# Designing a minibinder for Spirochaetales CheW

Target, CheW from Spirochaetales: MAEQYLTFDIQNERYGILVSQVEVVLEMLPITRVPNSAPSILGVINHRGSVVPVLDLRPIFGITVQDTIMGTSIIIAEMKYANEEVPLGILADQVYEVISIPDEDIEAQPSIGKTIKESFISGIAKVQDQFVILFSLERILNVILKDQLILK

Starting design, a 91-residue minibinder: MEEEAEELAKEFLEELKKSLEELGEEPDLSEEEFSEALFQLLIIFAILARRFKKENGLSDEEHEKLIESILEKLKKFYKEFEELHEKRKRQ

Co-folded model of the target and the binder:
């Protein structure tokens, strides 16, 4: 069985998320910063009246962040939470074509020693001599929203 | 009406500020736990903003202007919130 992924680069690493969850890819726009949050949480944007939290994945993999705003894109994905669709933005340097990745080409990530940020990784695939790091957006919500102010 | 929408936006902002203040005053959070809770509040803000848009019948352009006003007010509040968080970090 194969799933389709939108692939993108962050510096020298290739990533993928399920294309079915992608709403739109935007050119970079101003982000309302959330100071002194985790390095991966940049803030929010206002996209057509929707508040979209924005993540920078580079700190998750120990990549030094220098110029996160210049020349990047924001991938807006949709996730389901509490019968609501929740938008989430992901910074990307370059967005590529959609590709199919067979399940047998995906290796599960190690679970031992995993940080909270690494819990978002659903697997690693090799595509044409290149590794692609796959994320599960649902895992972001499962880890972060464990004691929910809205759901009781 | 625009006046009614502004009052609802102010009430929404005050609830968000209150939640952030309660988070900043929690004495036992690690930096990681604080960041996770802060991200949770951002997700809840996104959900509430979408419900507000659906419930009030504003055009996309009108709602976008309202959200931008809220975000500008939050920038000012975040400076105060960050000072509280830095103080707690020394504990």
């Amino acid at each position: 069985m194969a799933e389709q992924y939108l692939t993108f680069d962050i510096q020298n690493e290739r990533y993928g998320i399920l294309v079915s969850q992608v709403e739109v890819v935007l050119e970079m726009l101003p982000i309302t910063r959330v100071p002194n949050s985790a390095p991966s949480i940049l803030g929010v944007i206002n996209h057509r009246g929707s508040v979209v939290p924005v993540l920078d994945l580079r700190p998750i993999f120990g990549i030094t962040v220098q110029d996160t705003i210049m020349g990047t894109s924001i991938i807006i994905a949709e996730m389901k939470y509490a019968n609501e669709e929740v938008p989430l933005g992901i910074l990307a340097d370059q967005v590529y074509e959609v590709i199919s990745i067979p399940d047998e080409d995906i290796e599960a990530q190690p679970s031992i020693g995993k940080t909270i940020k690494e819990s978002f990784i659903s697997g690693i695939a090799k595509v044409q001599d290149q590794f692609v790091i796959l994320f599960s957006l649902e895992r972001i919500l499962n880890v972060i929203l464990k004691d929910q102010l809205i759901l009781k | 009406m625009e006046e009614e929408a502004e009052e609802l936006a102010k009430e929404f902002l005050e609830e968000l500020k209150k939640s952030l203040e309660e988070l900043g005053e929690e004495p036992d959070l690690s930096e990681e736990e604080f960041s996770e809770a802060l991200f949770q509040l951002l997700i809840i803000f996104a959900i509430l903003a979408r419900r507000f848009k659906k419930e009030n019948g504003l055009s996309d352009e009108e709602h976008e202007k309202l959200i931008e006003s809220i975000l500008e007010k939050l920038k000012k509040f975040y400076k105060e919130f960050e000072e509280l968080h830095e103080k707690r970090k020394r504990q």

The binder's second and third helices lie against CheW's strands and loops. The target offers nonpolar residues such as Val51, Pro53, Val86 and Ile144, bordered by acidic Glu78 and Glu84. Below, residues belong to the binder unless marked as CheW's or the target's. Nothing here is measured: all structures and binding effects are computed.

## Valine in place of Ile67, isoleucine in place of Leu71

Let's talk about Val67 with Ile71. The pair is predicted to hurt binding. Ile67 packs against CheW Asn46, Gly49 and Val51, and Leu71 against CheW Thr32. Valine's shorter reach may matter, but the candidate has no reliable pose to confirm it.

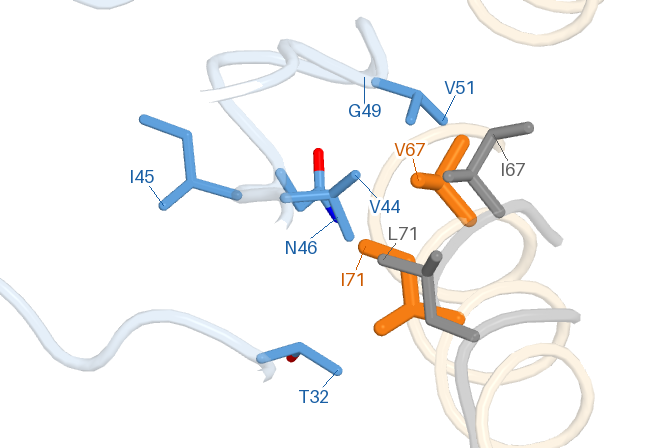
Ile71 and Val67 near CheW Thr32, Asn46, Gly49 and Val51, with old side chains gray, new ones orange and target residues blue. The close-ups each come from a single predicted structure, whose polar contacts are dashed; the discussion ignores those that don't recur across predictions.

## Aspartate in place of Glu32, glycine in place of Ile44, arginine in place of Glu68

I'd call this trio a heavy loser for predicted binding. Both glutamates only graze the target, whereas Ile44 rests on CheW Leu149. Glycine removes that side chain and may loosen the helix, though the new pose is uncertain.

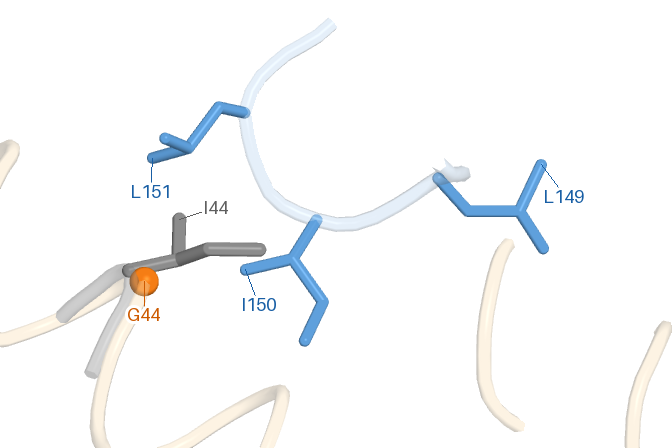
Gly44 beside CheW Leu149, Ile150 and Leu151.

## Aspartate in place of Arg51 and Lys53, threonine in place of Glu82

Once these three mutations are made, the modelled interaction is severely undermined, with no dependable pose. Arg51 normally pairs with CheW Glu84, Lys53 hydrogen-bonds to the backbone of CheW Arg48, and Glu82 touches CheW Pro35. The aspartates would replace both polar links, and Asp51 may repel its acidic neighbor.

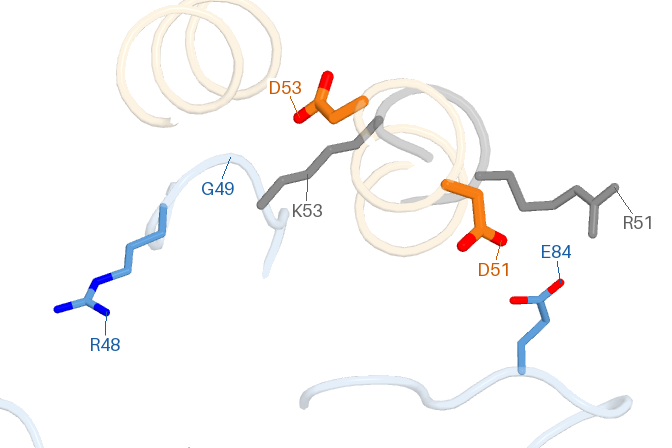
Asp51 and Asp53, overlaid on the earlier pose, near CheW Arg48, Gly49 and Glu84.

## Arginine in place of Glu32, valine in place of Ile67

Checked Arg32 with Val67 in silico; it looks like a downgrade. Glu32 merely brushes CheW Ile116, so suspicion falls on shortening the well-packed Ile67. The new contacts are unresolved.

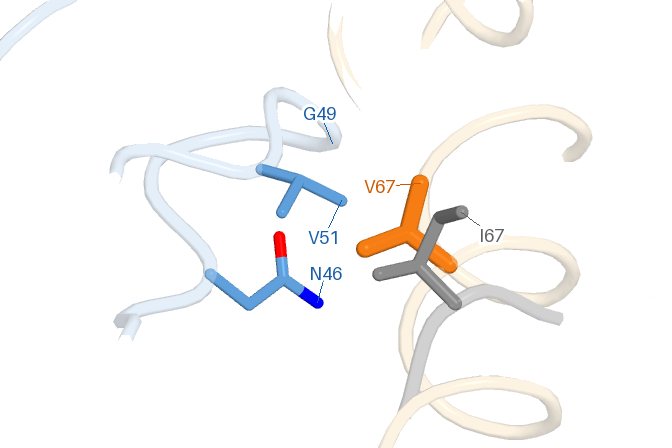
Val67 near CheW Asn46, Gly49 and Val51.

## Valine in place of Ile67, leucine in place of Lys79

Let's talk about Val67 with Leu79. Predicted binding suffers, and the pose is again uncertain. Lys79 has no lasting target contact to lose. Val67 recurs in similar setbacks, suggesting that isoleucine's extra carbon is useful, although valine is never tested alone.

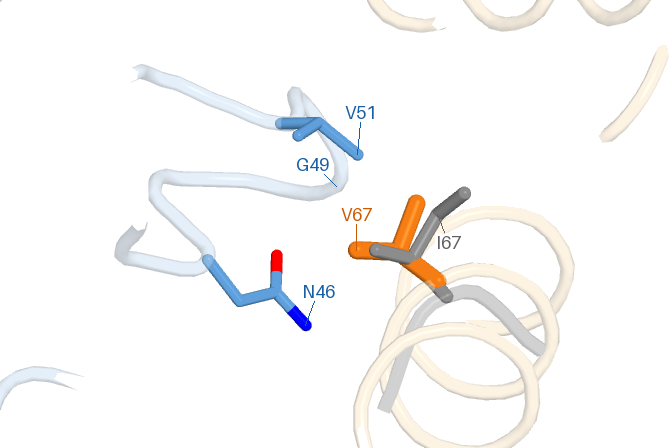
Val67 with CheW Asn46, Gly49 and Val51.

## Leucine in place of Phe39, asparagine in place of Ile47, methionine in place of Arg50

I'd call this set a major loser for modelled binding, and it yields no trustworthy pose. Phe39 sits among CheW Ile41, Leu55, Leu88 and Ile144; leucine is smaller. Ile47 covers CheW Glu84 and Val86; asparagine is polar. Arg50 bridges to CheW Glu78 and hydrogen-bonds to CheW Ser50 and Glu85; methionine is uncharged. Any of these could contribute.

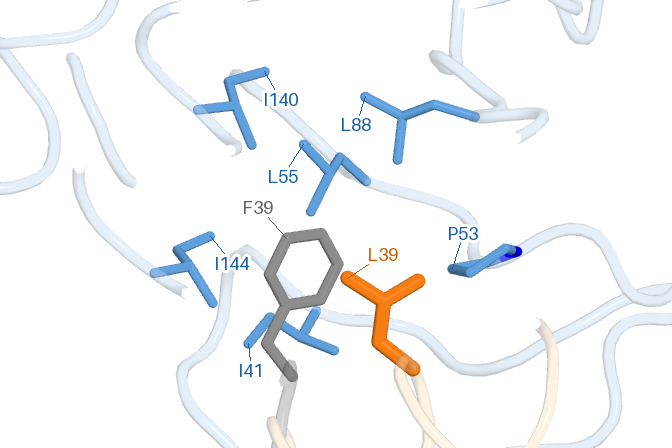
Leu39, overlaid on the earlier pose, near CheW Ile41, Leu55, Leu88 and Ile144.

## Aspartate in place of Glu32, phenylalanine in place of His63

Once Asp32 and Phe63 are in, the predicted interaction is badly undermined. Both original residues are marginal, with His63 just skimming CheW Gly49. With no settled pose, the contacts do not explain the drop.

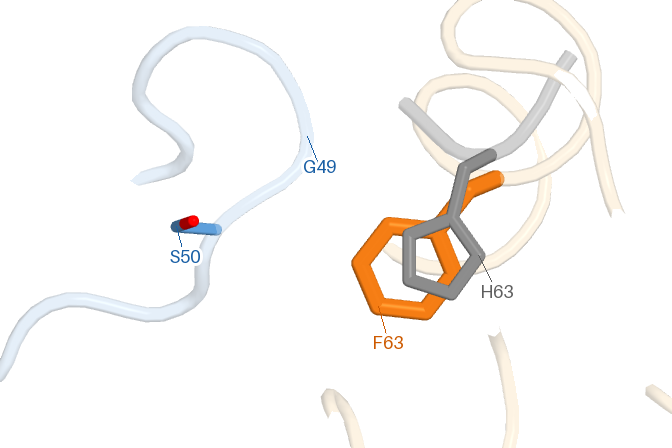
Phe63 near CheW Gly49 and Ser50.

## Arginine in place of Glu32, leucine in place of Ile43

Checked Arg32 with Leu43 in silico; it looks like a wash. Arg32 finds no steady partner. Position 43 trades CheW Pro53, Val86, Leu141 and Leu145 for CheW Tyr81. Phe39 picks up CheW Leu145, perhaps compensating, while Ile44 and Ala46 lose some packing.

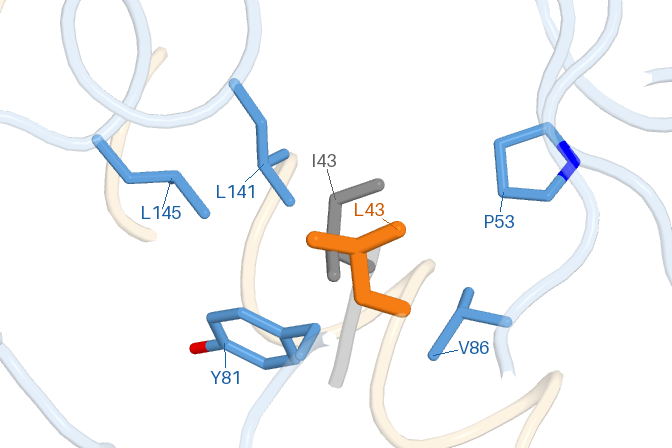
Leu43 among CheW Pro53, Tyr81, Val86, Leu141 and Leu145.

## Aspartate in place of Glu36, arginine in place of Glu86

Let's talk about Asp36 with Arg86. Predicted binding is essentially unchanged. Position 36 exchanges a faint touch on CheW Ile144 for a salt bridge with CheW Lys146, and position 86 stops grazing CheW Asn36. A new salt bridge need not bring a net gain. The starting sequence remains the working design.

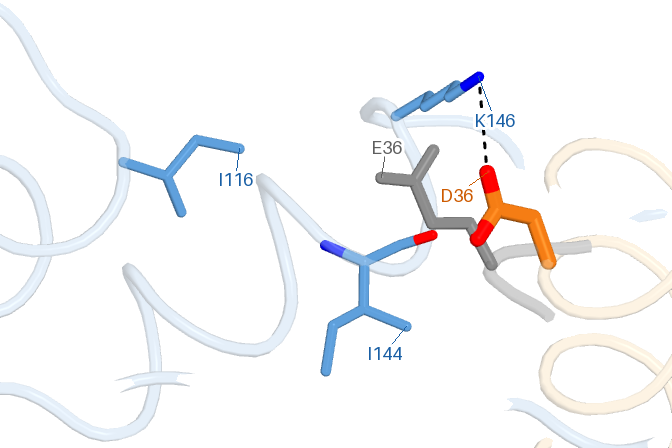
Asp36 near CheW Ile116, Ile144 and Lys146.

## Threonine in place of Ile43, tryptophan in place of Glu64, isoleucine in place of Glu82

I'd call this combination a loser for predicted binding. Threonine brings a hydroxyl into Ile43's nonpolar surroundings. Tryptophan may crowd the spot where Glu64 meets CheW Asn46 and Arg48, and Ile82 alters a residue touching CheW Pro35. The pose is too uncertain to separate these effects.

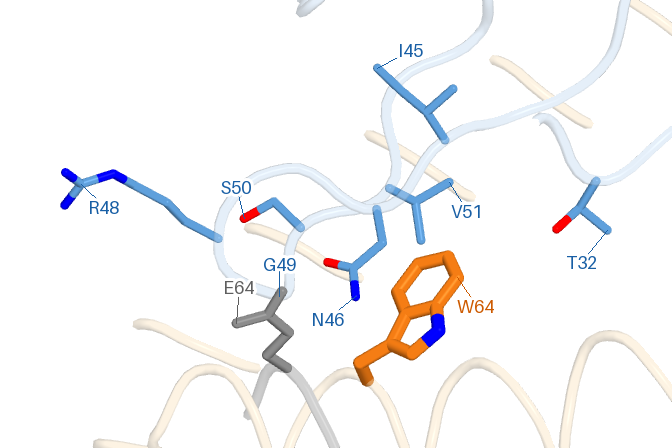
Trp64 near CheW Asn46, Arg48 and Gly49.

## Glutamate in place of Leu41, histidine in place of Ala46, arginine in place of Glu86

Once this trio is introduced, the computed interaction is sharply undermined and no clear pose emerges. Ala46 fits against CheW Val51 and Pro53, where histidine may lack room. Glu41 puts charge where leucine brushes CheW Leu149. Arg86, already seen in a neutral candidate, is less suspect.

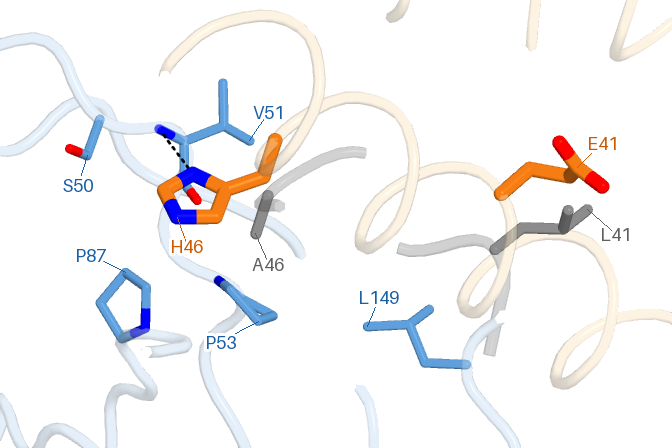
His46 and Glu41 near CheW Val51, Pro53 and Leu149.

## Tryptophan in place of Glu32 and Gln40

Checked both tryptophans in silico; they look like a steep downgrade. Glu32 is peripheral, but Gln40 packs on CheW Ile144 and Leu145 and hydrogen-bonds to the backbone of CheW Asp147. A bulky ring may suit that role poorly, though the candidate cannot be placed reliably.

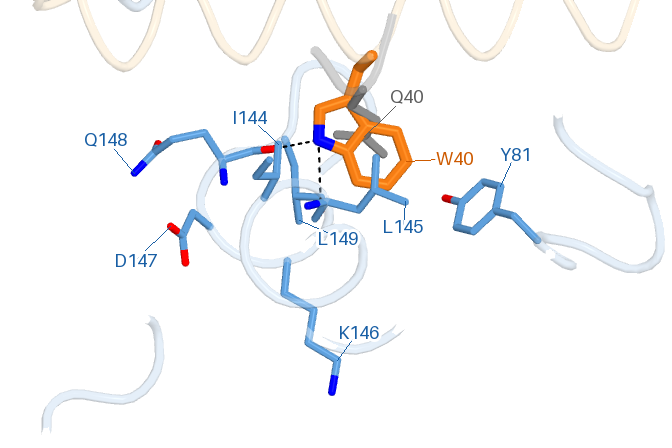
Trp40 near CheW Ile144, Leu145 and Asp147.

## Arginine in place of Glu26, glycine in place of Ala37

Let's talk about Arg26 with Gly37. Together they greatly help predicted binding and enter the working design. Neither original residue has a steady target contact. Now both lightly touch CheW Ile150, Gly37 also grazes CheW Leu151, and Leu29 packs on CheW Ile150. Ser35 and Leu38 shift to CheW Asn36, while Ile43 leaves CheW Leu145. Removing alanine's methyl may make room for the target's tail, but neither mutation is isolated.

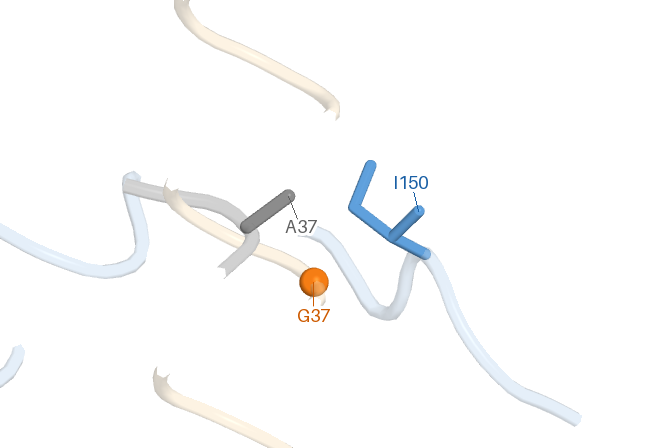
Gly37 beside CheW Ile150.

## Histidine in place of Ser19, leucine in place of Ile43

I'd call this pair a winner for predicted binding, and both carry forward. His19, like serine, only brushes CheW Leu151. Position 43 keeps CheW Tyr81 and gives up CheW Val86. Ser35's hydrogen bond returns to the backbone of CheW Ala38, Arg50 regains that of CheW Glu85, and Leu71 meets CheW Thr32 again. Leu43 appeared in a neutral candidate earlier, so the gain may depend on context or on His19.

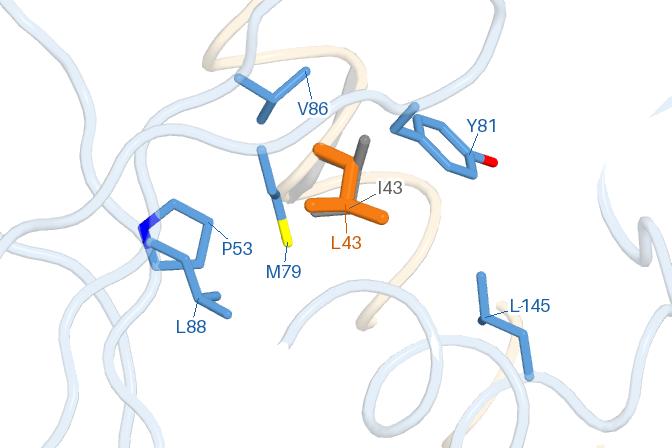
Leu43 near CheW Tyr81, Val86 and Leu145.

## Isoleucine in place of Leu23, arginine in place of Glu32

Once Ile23 and Arg32 are in, the modelled interaction is greatly undermined. Position 23 loses its packing on CheW Leu151. Glu32 by now pairs with CheW Lys146, whereas arginine pairs with CheW Asp147. Glu36 also loses CheW Lys146, and Gln40 loses its bonds to the backbone of CheW Ile150 and Leu151. Despite added packing by Gln40 and Ile67, the hold on the tail seems to loosen.

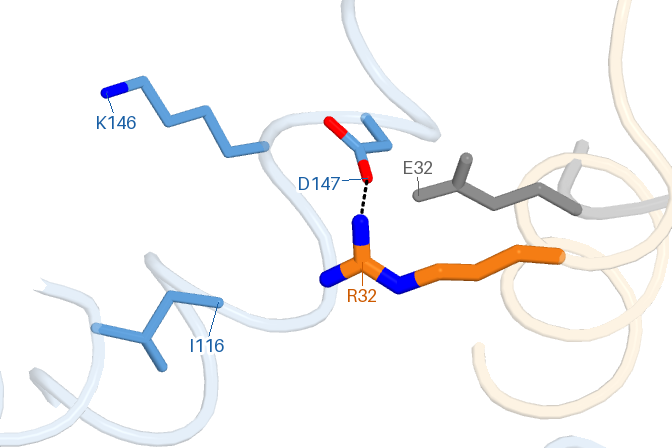
Arg32 near CheW Ile116, Lys146 and Asp147.

## Serine in place of Glu31, asparagine in place of His63, isoleucine in place of Leu71

Checked this trio in silico; it looks like an upgrade and joins the working design. Position 31 remains without a steady contact. Asn63 gives up histidine's hydrogen bond to CheW Gly49, and Ile71 keeps CheW Thr32 but drops CheW Val44. The benefit may be indirect: Phe39 gains CheW Leu88, Ala46 gains CheW Pro53, and Asp60 gains CheW Arg48. Ile71's presence here further implicates Val67 in the first candidate.

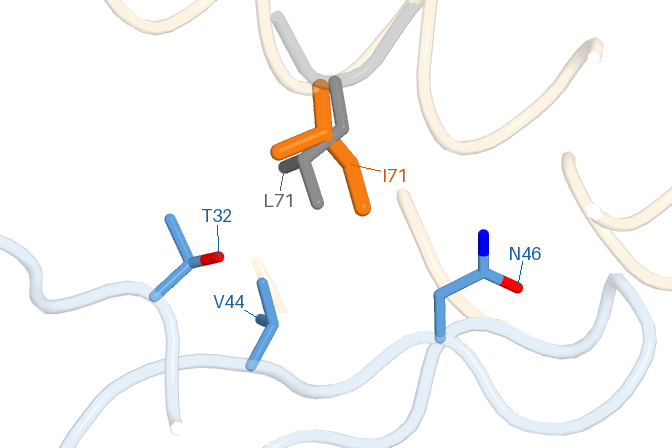
Ile71 near CheW Thr32, Val44 and Asn46.

## The final design

The best design overall carries His19, Arg26, Ser31, Gly37, Leu43, Asn63 and Ile71. It is predicted to bind far better than the start, with a confidently modelled interface.

Final sequence: MEEEAEELAKEFLEELKKHLEELGERPDLSSEEFSEGLFQLLLIFAILARRFKKENGLSDEENEKLIESIIEKLKKFYKEFEELHEKRKRQ

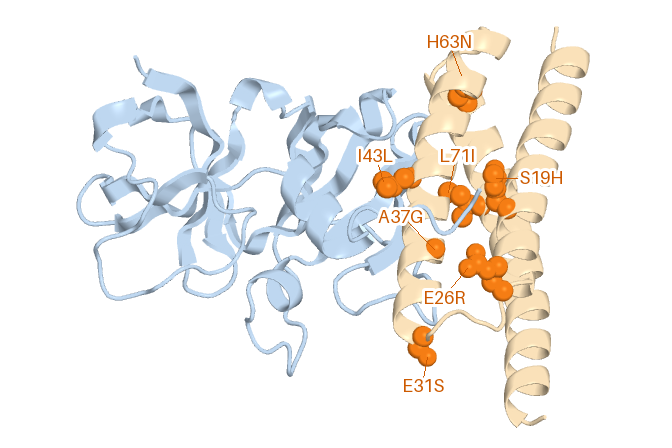
The final complex, with CheW pale blue, the binder pale orange and mutated side chains as orange spheres.

## What CheW wants from a binder

The predictions favor a nonpolar core: aromatic Phe39, aliphatic Leu42 and Ile47, leucine or isoleucine at 43, and small Ala46. On the third helix, they favor isoleucine at 67.

Around that core, they favor Arg50 and Arg51 facing CheW Glu78 and Glu84, Lys53 reaching the backbone of CheW Arg48, and acidic residues at 32 and 36 facing CheW Lys146. The target's tail is held by packing from Leu23 and Leu29 and hydrogen bonds from Arg26 and Gln40, with Gly37 apparently leaving space.

Because mutations come in groups, the cautions are inferences. The predictions argue against bulky rings at 40, 46, 63 and 64, shrinking 39, 44 or 67, polar residues at 43 and 47, and removing the positive charges at 50, 51 and 53.